# Fitting an antibody to an aromatic surface ringed with charge

How can antibody loops cover a patch of tryptophans and phenylalanines while satisfying the charged side chains around it? That is the problem posed by this site on a Bacteroidota protein annotated as containing a calcium/calmodulin-dependent protein kinase II association domain.

Target sequence: MKHLFICSTLLFVLPMACRQADTQTQTATTTFDEGKETAAILQVIEGETKCFFDGNYDCWAKHWVHQPYAMQAWNNDDGTYDAAIGWEKINAQGKEWIEKYYKNGKNVVHPVVKREKPQVKFYGENVAYLLWKQYNANSAKTHYIISQETRLMEKHDGAWQIANVSAFWNAKSRVSVDSLNAILP

Starting antibody Fv: VH: QVQLVQSGSELKKPGASVKVSCKASGYDFLLSAINWVRQAPGQGLEWMGWIDADSVEPTYAQGFTGRFVFSLDTSVSTAYLQISSLKAEDTAVYYCARSRYRFYHAIIHLGAMDVWGQGTTVTVSS VL: DIQMTQSPSTLSASVGDRVTITCRASQSVLSFLAWYQQKPGKAPKLLIYKASTLQSGVPSRFSGSGSGTEFTLTISSLQPDDFATYYCQQYFSVPLTFGQGTKLEIK

Modelled complex:
């Protein structure tokens, strides 16, 4: 069993071994393309966010692992934290916030979020760990508050799903809209 | 220790102005909004509005869109309530109260009023 | 505007009693409801937020329940320090609104 190496420009893909006239004798039985899988994971992460703020519950919920070990958590600036442990809690919180946005929130503007390029680590073919810096706009969209984000992703039946969200908010790290345009165009 | 300390009581004549201060300490002032709450003698609590410390944007309840002005001086972590053209009916205790930023997903929202100033009595009499 | 209505307006009780105060919203506020305690001449103090979460430093004899339009503050065993006026307050939408208050008096 031999891996095909791509000789091209992808930073996250193993180098492709280029074989001249004998490449037709080589059979690949399994191919794992980290670049392709990373793109799929990012679509799930962006899709979960979009569906949530569109108020599309069915779309939002399908992006999550529906298990007791699923979790989302973040810190507060007073040394406390909030955590939803297990899909039932995540689901209950998500439903409540989706309902809030549609009950009085006809004027609710989707939060403006900018994400730096994530670092991605695969653990085999079915688990990925991601981390990035995220800029989260205040309601007036005058400044961003920075969070360090992590995701644990699991692949089930050919689809990536979120198993863990952790956000570490650094509220002392503020960036004006103009300053961010100079840093992250 | 988180505190909101308000300026002292004021005795004013109708038509005058007053400016109540609310100095915050022990926390990051920019991660919050300052609510102003009025309590007339013998009455309940009435939300006047808030000012977001990060954006410096005030929000006023409908009955407070005229003579009442919220402002901030973020360099000294202080919120202000100015009431112009004072009327006898403005006689009340005025409270400042912090609503802290809370986070859910990518949402930044305001929590309940978890820390209150001691109140400033404004008395308007001729 | 979301109107908040408390009942009863006045409640007389003895030390050791279990007391309940109810709060009704004119439309759903989901779980975005807080309870405050105010003693004469003092600022209000946050007791409960998010309908049922106890604020740090508040005694465990206080509890909150409910969601949507109906909410309850319960004091499981009334202490002398608990005689005060209690307010519910929605923070679901602007304008934020308080209930009219419930005065808890010693019997």
């Amino acid at each position: 069993m031999k891996h095909l190496f791509i000789c091209s420009t992808l930073l996250f893909v193993l180098p492709m071994a280029c074989r001249q006239a004998d490449t037709q004798t080589q059979t690949a039985t399994t191919t794992f393309d980290e670049g392709k899988e990373t793109a799929a994971i990012l679509q799930v992460i962006e899709g979960e966010t979009k569906c949530f703020f569109d108020g599309n519950y069915d779309c939002w919920a399908k992006h999550w692992v529906h298990q007791p070990y699923a979790m989302q958590a973040w810190n507060n600036d007073d040394g406390t934290y909030d955590a939803a442990i297990g899909w039932e809690k995540i689901n209950a919180q998500g439903k409540e916030w989706i309902e809030k946005y549609y009950k009085n929130g006809k004027n609710v503007v989707h939060p403006v979020v900018k994400r730096e390029k994530p670092q991605v680590k695969f653990y085999g073919e079915n688990v990925a760990y991601l981390l990035w810096k995220q800029y989260n706009a205040n309601s007036a969209k005058t400044h961003y508050i920075i969070s360090q984000e992590t995701r644990l992703m699991e692949k089930h039946d050919g689809a990536w799903q979120i198993a863990n969200v952790s956000a570490f908010w650094n509220a002392k790290s503020r960036v004006s809209v103009d300053s961010l345009n100079a840093i992250l165009p | 220790q988180v505190q909101l300390v308000q300026s002292g009581s004021e005795l004013k004549k109708p038509g005058a102005s007053v400016k109540v201060s609310c100095k915050a300490s022990g926390y990051d002032f920019l991660l919050s909004a300052i609510n102003w709450v009025r309590q007339a003698p013998g009455q309940g609590l009435e939300w006047m509005g808030w000012i977001d410390a990060d954006s410096v944007e005030p929000t006023y309840a409908q009955g407070f869109t005229g003579r009442f002005v919220f402002s901030l001086d973020t360099s000294v972590s202080t919120a202000y309530l100015q009431i112009s053209s004072l009327k006898a009916e403005d006689t009340a205790v005025y409270y400042c109260a912090r609503s802290r930023y809370r986070f859910y997903h990518a949402i930044i929202h305001l929590g309940a009023m978890d820390v209150w100033g001691q109140g400033t009595t404004v008395t308007v009499s001729s | 505007d979301i109107q908040m209505t408390q009942s009863p307006s006045t409640l007389s009780a003895s030390v050791g009693d279990r007391v309940t105060i109810t709060c009704r919203a004119s439309q759903s506020v989901l779980s975005f409801l807080a309870w405050y305690q105010q003693k004469p001449g003092k600022a209000p103090k946050l007791l409960i937020y998010k309908a049922s979460t106890l604020q740090s430093g508040v005694p465990s004899r206080f509890s909150g329940s409910g969601s949507g339009t109906e909410f309850t503050l319960t004091i499981s065993s009334l202490q002398p320090d608990d005689f005060a006026t209690y307010y519910c307050q929605q923070y679901f939408s602007v304008p934020l609104t308080f209930g009219q208050g419930t005065k808890l008096e010693i019997k």

All structures here are predicted, and every effect on binding is computed from them rather than measured. Antibody residues are marked HC (heavy chain) or LC (light chain) and numbered sequentially along each chain; unmarked residues belong to the target. Each trial is built on and compared with the parent sequence, the best design up to that point.

## The tip of CDR-H3

Trial 1. HC A106 rests against F53. What does removing its methyl group with HC A106G do?

Result: Predicted affinity increases, and the mutation enters the parent sequence. The glycine only grazes its surroundings, but neighbouring HC I107 now reaches P111. Less bulk or a freer backbone may let the loop settle.

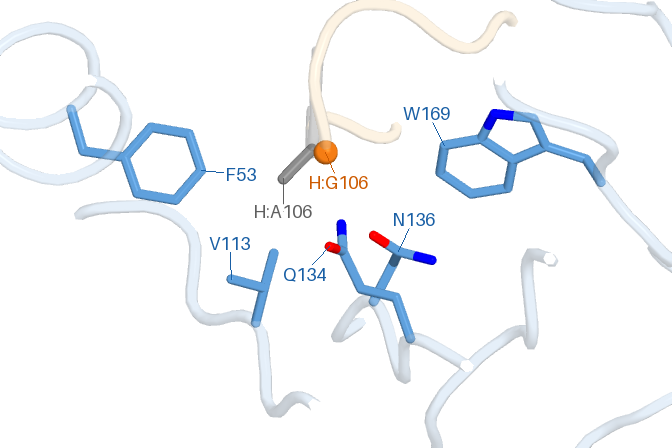
HC A106G near F53, V113 and W169, with the old side chain gray, the new one orange and target residues blue. Here and below, any dashes link polar atoms that lie close in one sampled model; the text follows the consensus of the predictions, so the two can differ.

Trial 2. HC F103 lies against W169 and hydrogen-bonds to W74 through its backbone, while LC S31 hydrogen-bonds to E96. How does HC F103W + LC S31V fare?

Result: The pair is strongly disfavored by the calculation. The tryptophan spreads toward N76, D77 and A171, but the W74 bond disappears, the valine loses E96 and the antibody shifts. Either the larger ring or the missing hydroxyl could be responsible.

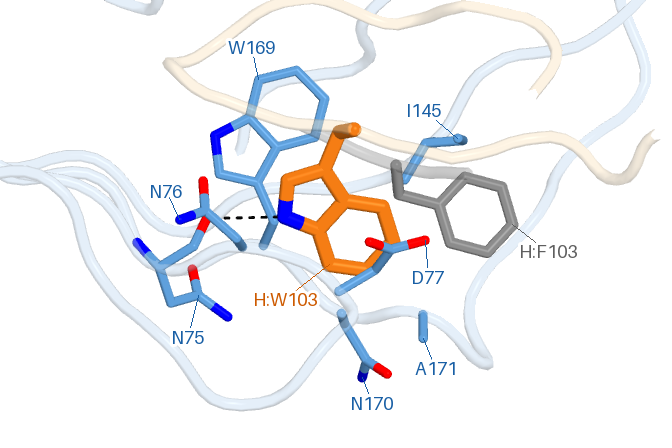
HC F103W near N76, D77 and W169, with the old binder laid onto the new pose.

Trial 3. HC H105 hydrogen-bonds to E48 and touches F52; HC I108 contacts N136, I145 and W169. What follows from HC H105Y + HC I108L?

Result: Predicted affinity decreases. The tyrosine leaves E48 for W74 and D82, and the leucine trades N136 for A137 and N138. The antibody moves and loses CDR-H1 contacts, suggesting that the new shapes fit less well.

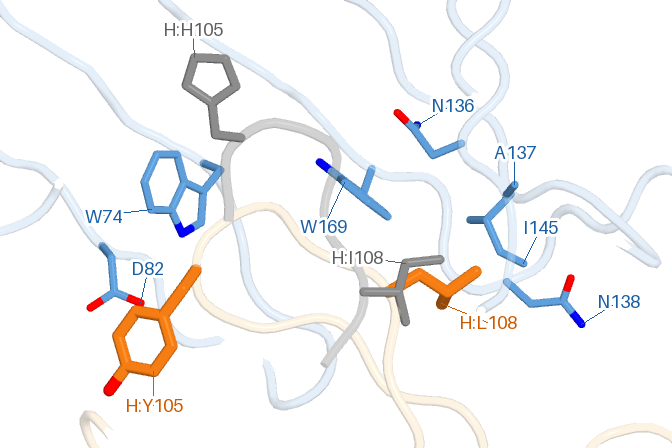
HC H105Y + HC I108L near W74, D82, I145 and W169.

Trial 4. What about HC F103M + LC S31T, which puts a flexible chain in place of the ring on W169 and adds a methyl beside the hydroxyl bonded to E96?

Result: This is expected to hurt badly. Both residues keep their partners, although the salt bridge from HC R100 to D78 is lost. The contacts do little to explain so large a drop.

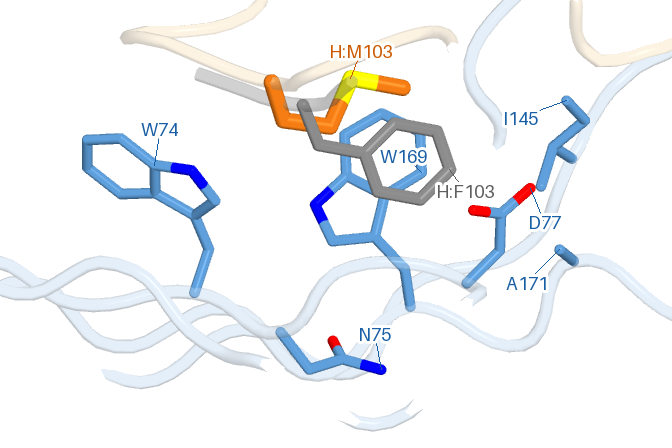
HC F103M near W74, W169 and A171.

## The rim and the base of CDR-H3

Trial 5. HC L31 touches D77 and A171, whereas HC E57 only brushes A140. What is the effect of HC L31N + HC E57I?

Result: The calculation favors the pair, and both join the parent sequence. The asparagine hydrogen-bonds to the backbone of A171, the isoleucine stays peripheral, and HC D54 gains T142 and H143. An amide plausibly suits this polar rim, though neither mutation is tested alone.

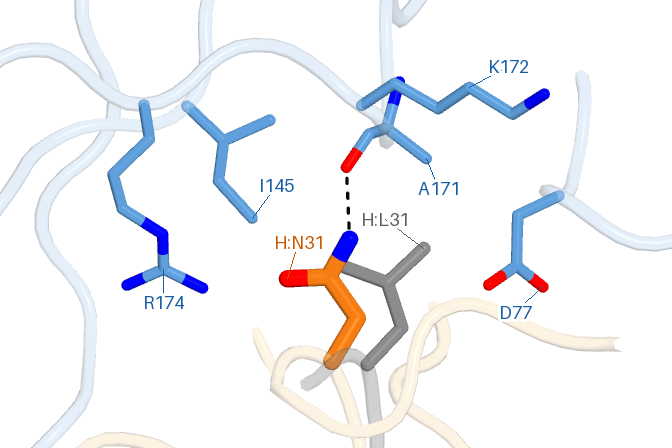
HC L31N near D77, A171 and R174.

Trial 6. HC R102 touches N76 and forms a salt bridge with D78, and LC Y91 just reaches K100. How does the site respond to HC R102Y + LC Y91R?

Result: The combination is predicted to be deleterious. A hydrogen bond replaces the salt bridge, and the new arginine bonds to K100 through its backbone. Moving positive charge from an aspartate's side to a lysine's is probably a poor exchange.

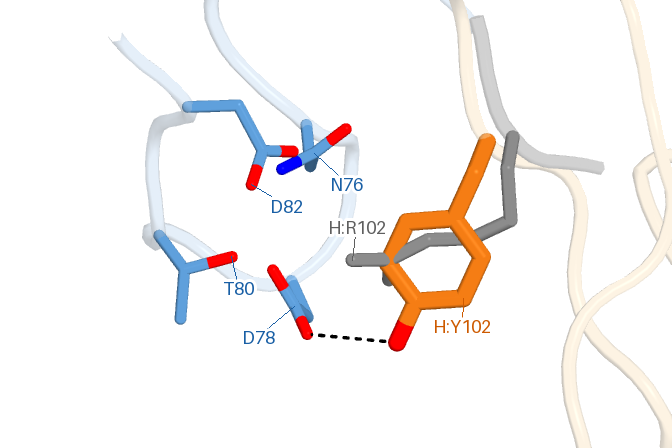
HC R102Y near N76, D78 and D82.

Trial 7. HC I108 sits among N136, N138, I145 and W169, and LC L30 lies along E96, E99 and K100. What happens with HC I108Y + LC L30K?

Result: Predicted affinity falls sharply. The antibody binds in another orientation, with the tyrosine bonded to H143 and the lysine against W97. The ring may be too large for its niche, but the lysine could also contribute.

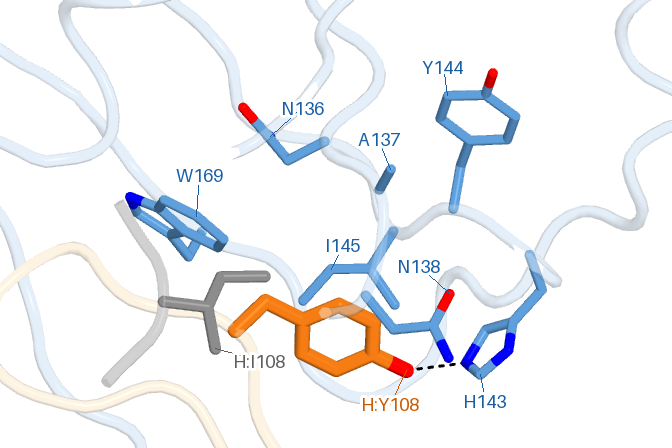
HC I108Y near N138, H143, I145 and W169.

Trial 8. HC D52 has no lasting target contact, and HC Y101 leans on I145. Where does HC D52E + HC Y101L lead?

Result: It is predicted to be beneficial, and both mutations pass into the parent sequence. Neither new side chain makes much contact. However, HC N31 gains a hydrogen bond to R174 and HC I107 meets W97, while HC D54 loses its bonds to T142 and R174. The benefit may come indirectly, through repositioned neighbours.

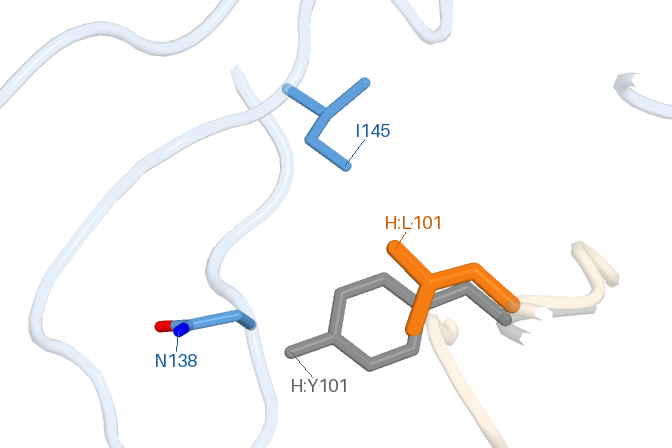
HC Y101L near N138 and I145.

## The aromatic centre and the light-chain edge

Trial 9. HC G106 skims P111, V113 and nearby residues; LC F92 contacts K100 and N104, with a backbone bond to K100. What does HC G106I + LC F92L do?

Result: The calculation disfavors it. The isoleucine reaches F53 and V113, but HC I107 loses P111, reversing the gain seen with glycine. The leucine gives up N104 and the backbone bond, so both mutations may carry a cost.

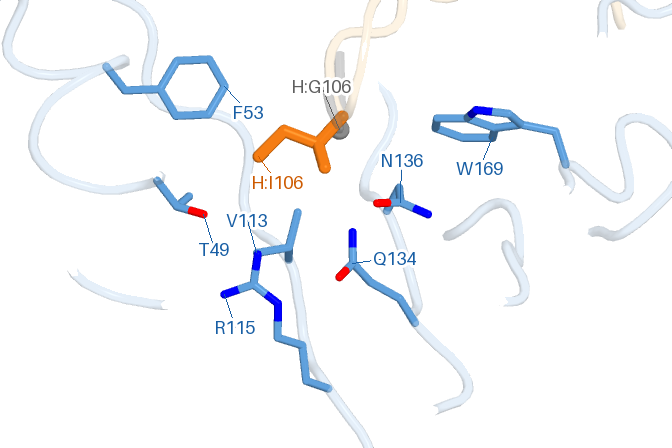
HC G106I near F53, V113 and W169.

Trial 10. HC F103 now touches both W169 and A171. How does a branched hydrophobic group compare, in HC F103I alone?

Result: Predicted affinity drops steeply. The W74 bond and W169 contact survive, but A171 is lost and HC I107 leaves W97 and P111. Hydrophobicity alone seems insufficient: a flat ring may help hold the loop in place.

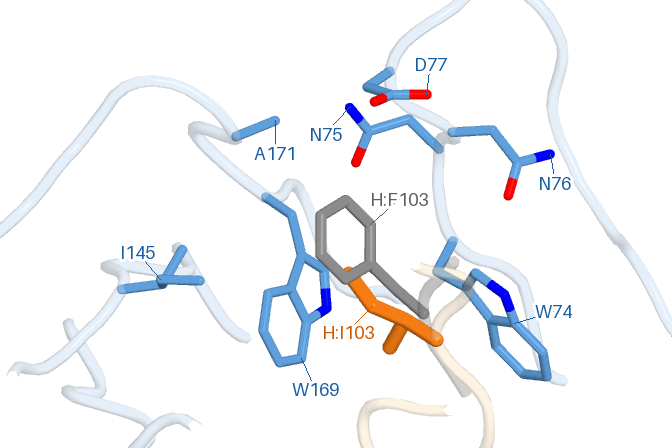
HC F103I near W74, W169 and A171.

Trial 11. HC H105 bonds to E48, and LC F92 covers K100 and N104. What comes of HC H105M + LC F92D?

Result: A large loss of affinity is predicted. The methionine nestles among F52, W74 and W97, and the aspartate gains a salt bridge to K100 and a hydrogen bond to Y101. These apparently cannot repay the lost E48 bond and ring contacts.

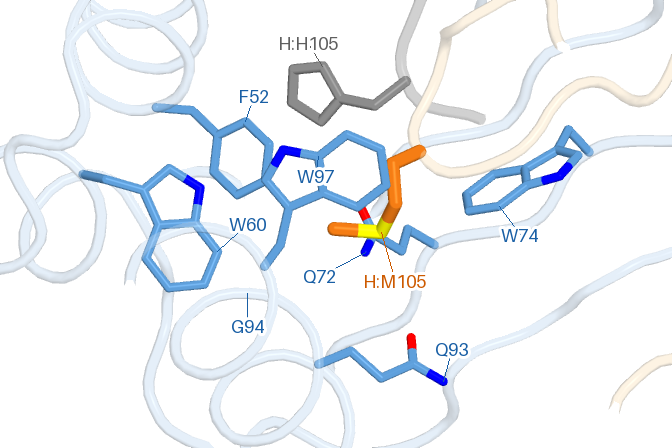
HC H105M near F52, W74 and W97.

Trial 12. How does HC F103Y + LC L30T fare, adding a hydroxyl to the ring on W169 and shortening the side chain along E96, E99 and K100?

Result: It is predicted to be neutral, so the parent sequence stays. The tyrosine retains W74 and W169, and the threonine loses K100 but hydrogen-bonds to E96. A six-membered ring seems acceptable at HC 103, although the two effects could be cancelling.

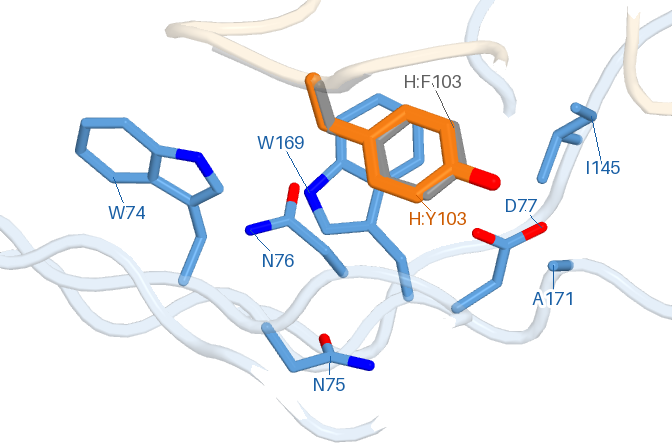
HC F103Y near W74, N76 and W169.

Trial 13. HC R102 now touches N76 and pairs with D82, while HC G106 makes only glancing contacts. What about HC R102G + HC G106P?

Result: The pair is expected to hurt. Position 102 loses its contacts, and although the proline meets F53, P111 and V113, HC H105 lets go of E48 and F52. Lost charge and a constrained backbone are both plausible causes.

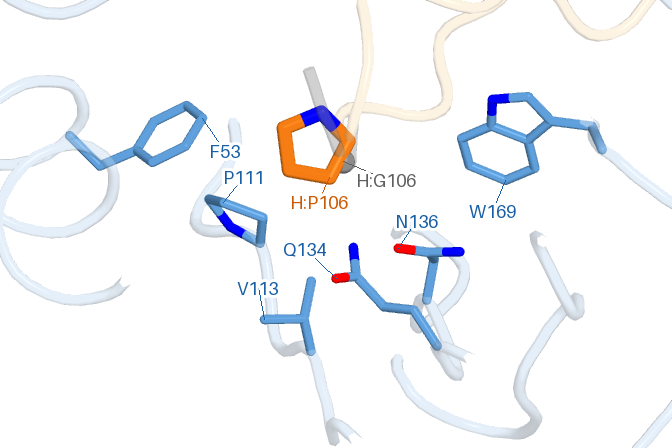
HC G106P near F53, P111 and V113.

Trial 14. HC Y104 sits among F52, W74, Q93 and W97 and hydrogen-bonds to the backbone of G94. What does HC Y104D do here?

Result: Predicted affinity decreases. The aspartate stays against both tryptophans and bonds to W97, but loses F52, Q93 and G94. A short, charged group probably fills this aromatic pocket poorly.

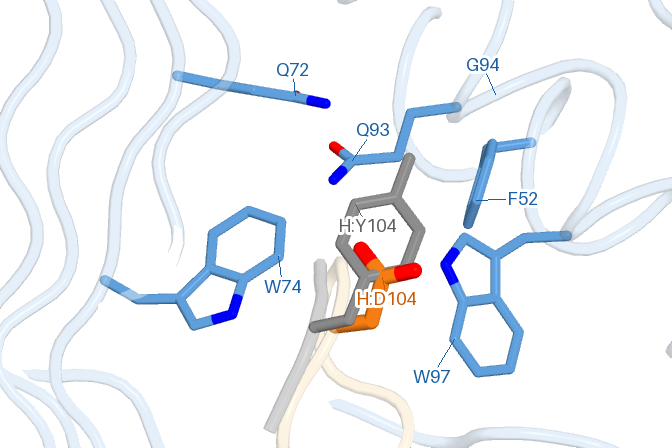
HC Y104D near F52, W74, G94 and W97.

Trial 15. HC R100 forms a salt bridge with D78, and LC S31 bonds to E96. What follows from HC R100Y + LC S31D?

Result: The calculation strongly disfavors the pair. The tyrosine touches D78 without pairing charges, the aspartate loses E96, and the antibody slides, breaking the bond from HC Y104 to G94. Both mutations plausibly suit these acidic partners poorly.

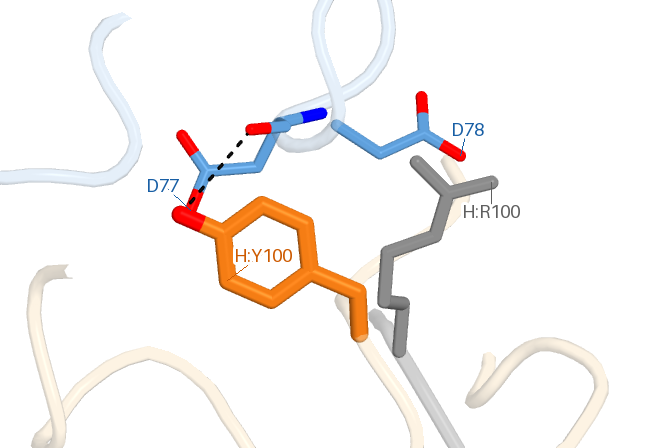
HC R100Y near D77 and D78.

Trial 16. HC L30 lies against R174, and HC Y104 spans the pocket from F52 to G94. How does HC L30Q + HC Y104L compare?

Result: It is predicted to be deleterious. The glutamine bonds to R174 through its backbone, while the leucine contacts W74, D82 and W97. As with aspartate, F52, Q93 and G94 are lost, suggesting that tyrosine's reach and hydroxyl matter.

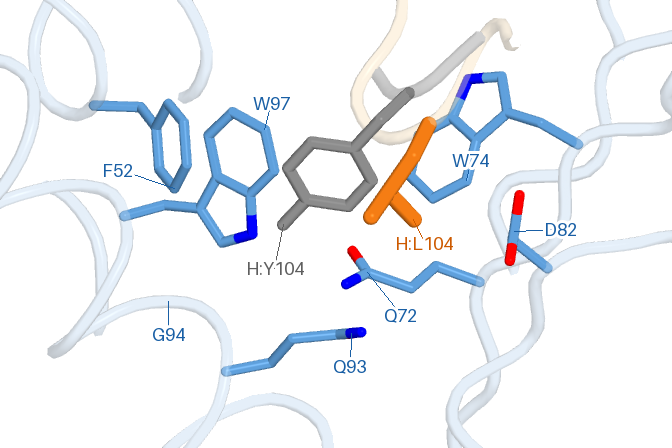
HC Y104L near F52, W74, D82 and W97.

## The whole interface

The best design comes from trial 8 and carries HC L31N + D52E + E57I + Y101L + A106G. Its modelled interface is confident, and its predicted binding is far better than that of the starting antibody.

Final sequence: VH: QVQLVQSGSELKKPGASVKVSCKASGYDFLNSAINWVRQAPGQGLEWMGWIEADSVIPTYAQGFTGRFVFSLDTSVSTAYLQISSLKAEDTAVYYCARSRLRFYHGIIHLGAMDVWGQGTTVTVSS VL: DIQMTQSPSTLSASVGDRVTITCRASQSVLSFLAWYQQKPGKAPKLLIYKASTLQSGVPSRFSGSGSGTEFTLTISSLQPDDFATYYCQQYFSVPLTFGQGTKLEIK

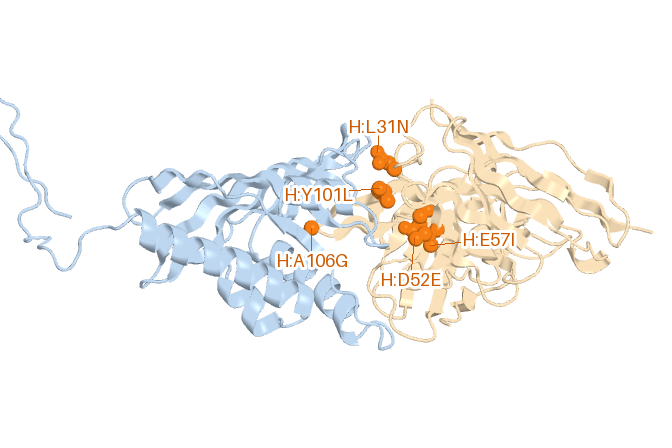
The final complex, with the target pale blue, the binder pale orange and side chains that differ from the start as orange spheres.

What does this target want? The predictions favor an interface carried by CDR-H3, with phenylalanine, or possibly tyrosine, at HC 103 against W169, tyrosine at HC 104 reaching G94, and glycine at HC 106. Evidence from paired mutations also supports histidine at HC 105 for E48, isoleucine at HC 108, and arginines at HC 100 and 102 facing D78 and D82. HC I107 adds hydrophobic contact with W97, Y101 and P111.

Around the rim, the favored design offers HC N31 to A171 and R174, LC S31 to E96, and LC F92 to K100 and N104. The predictions argue against replacing the central rings with aliphatic or acidic groups, adding bulk at HC 106, or accepting a new contact at the cost of the hydrogen bonds and salt bridges that position the loops.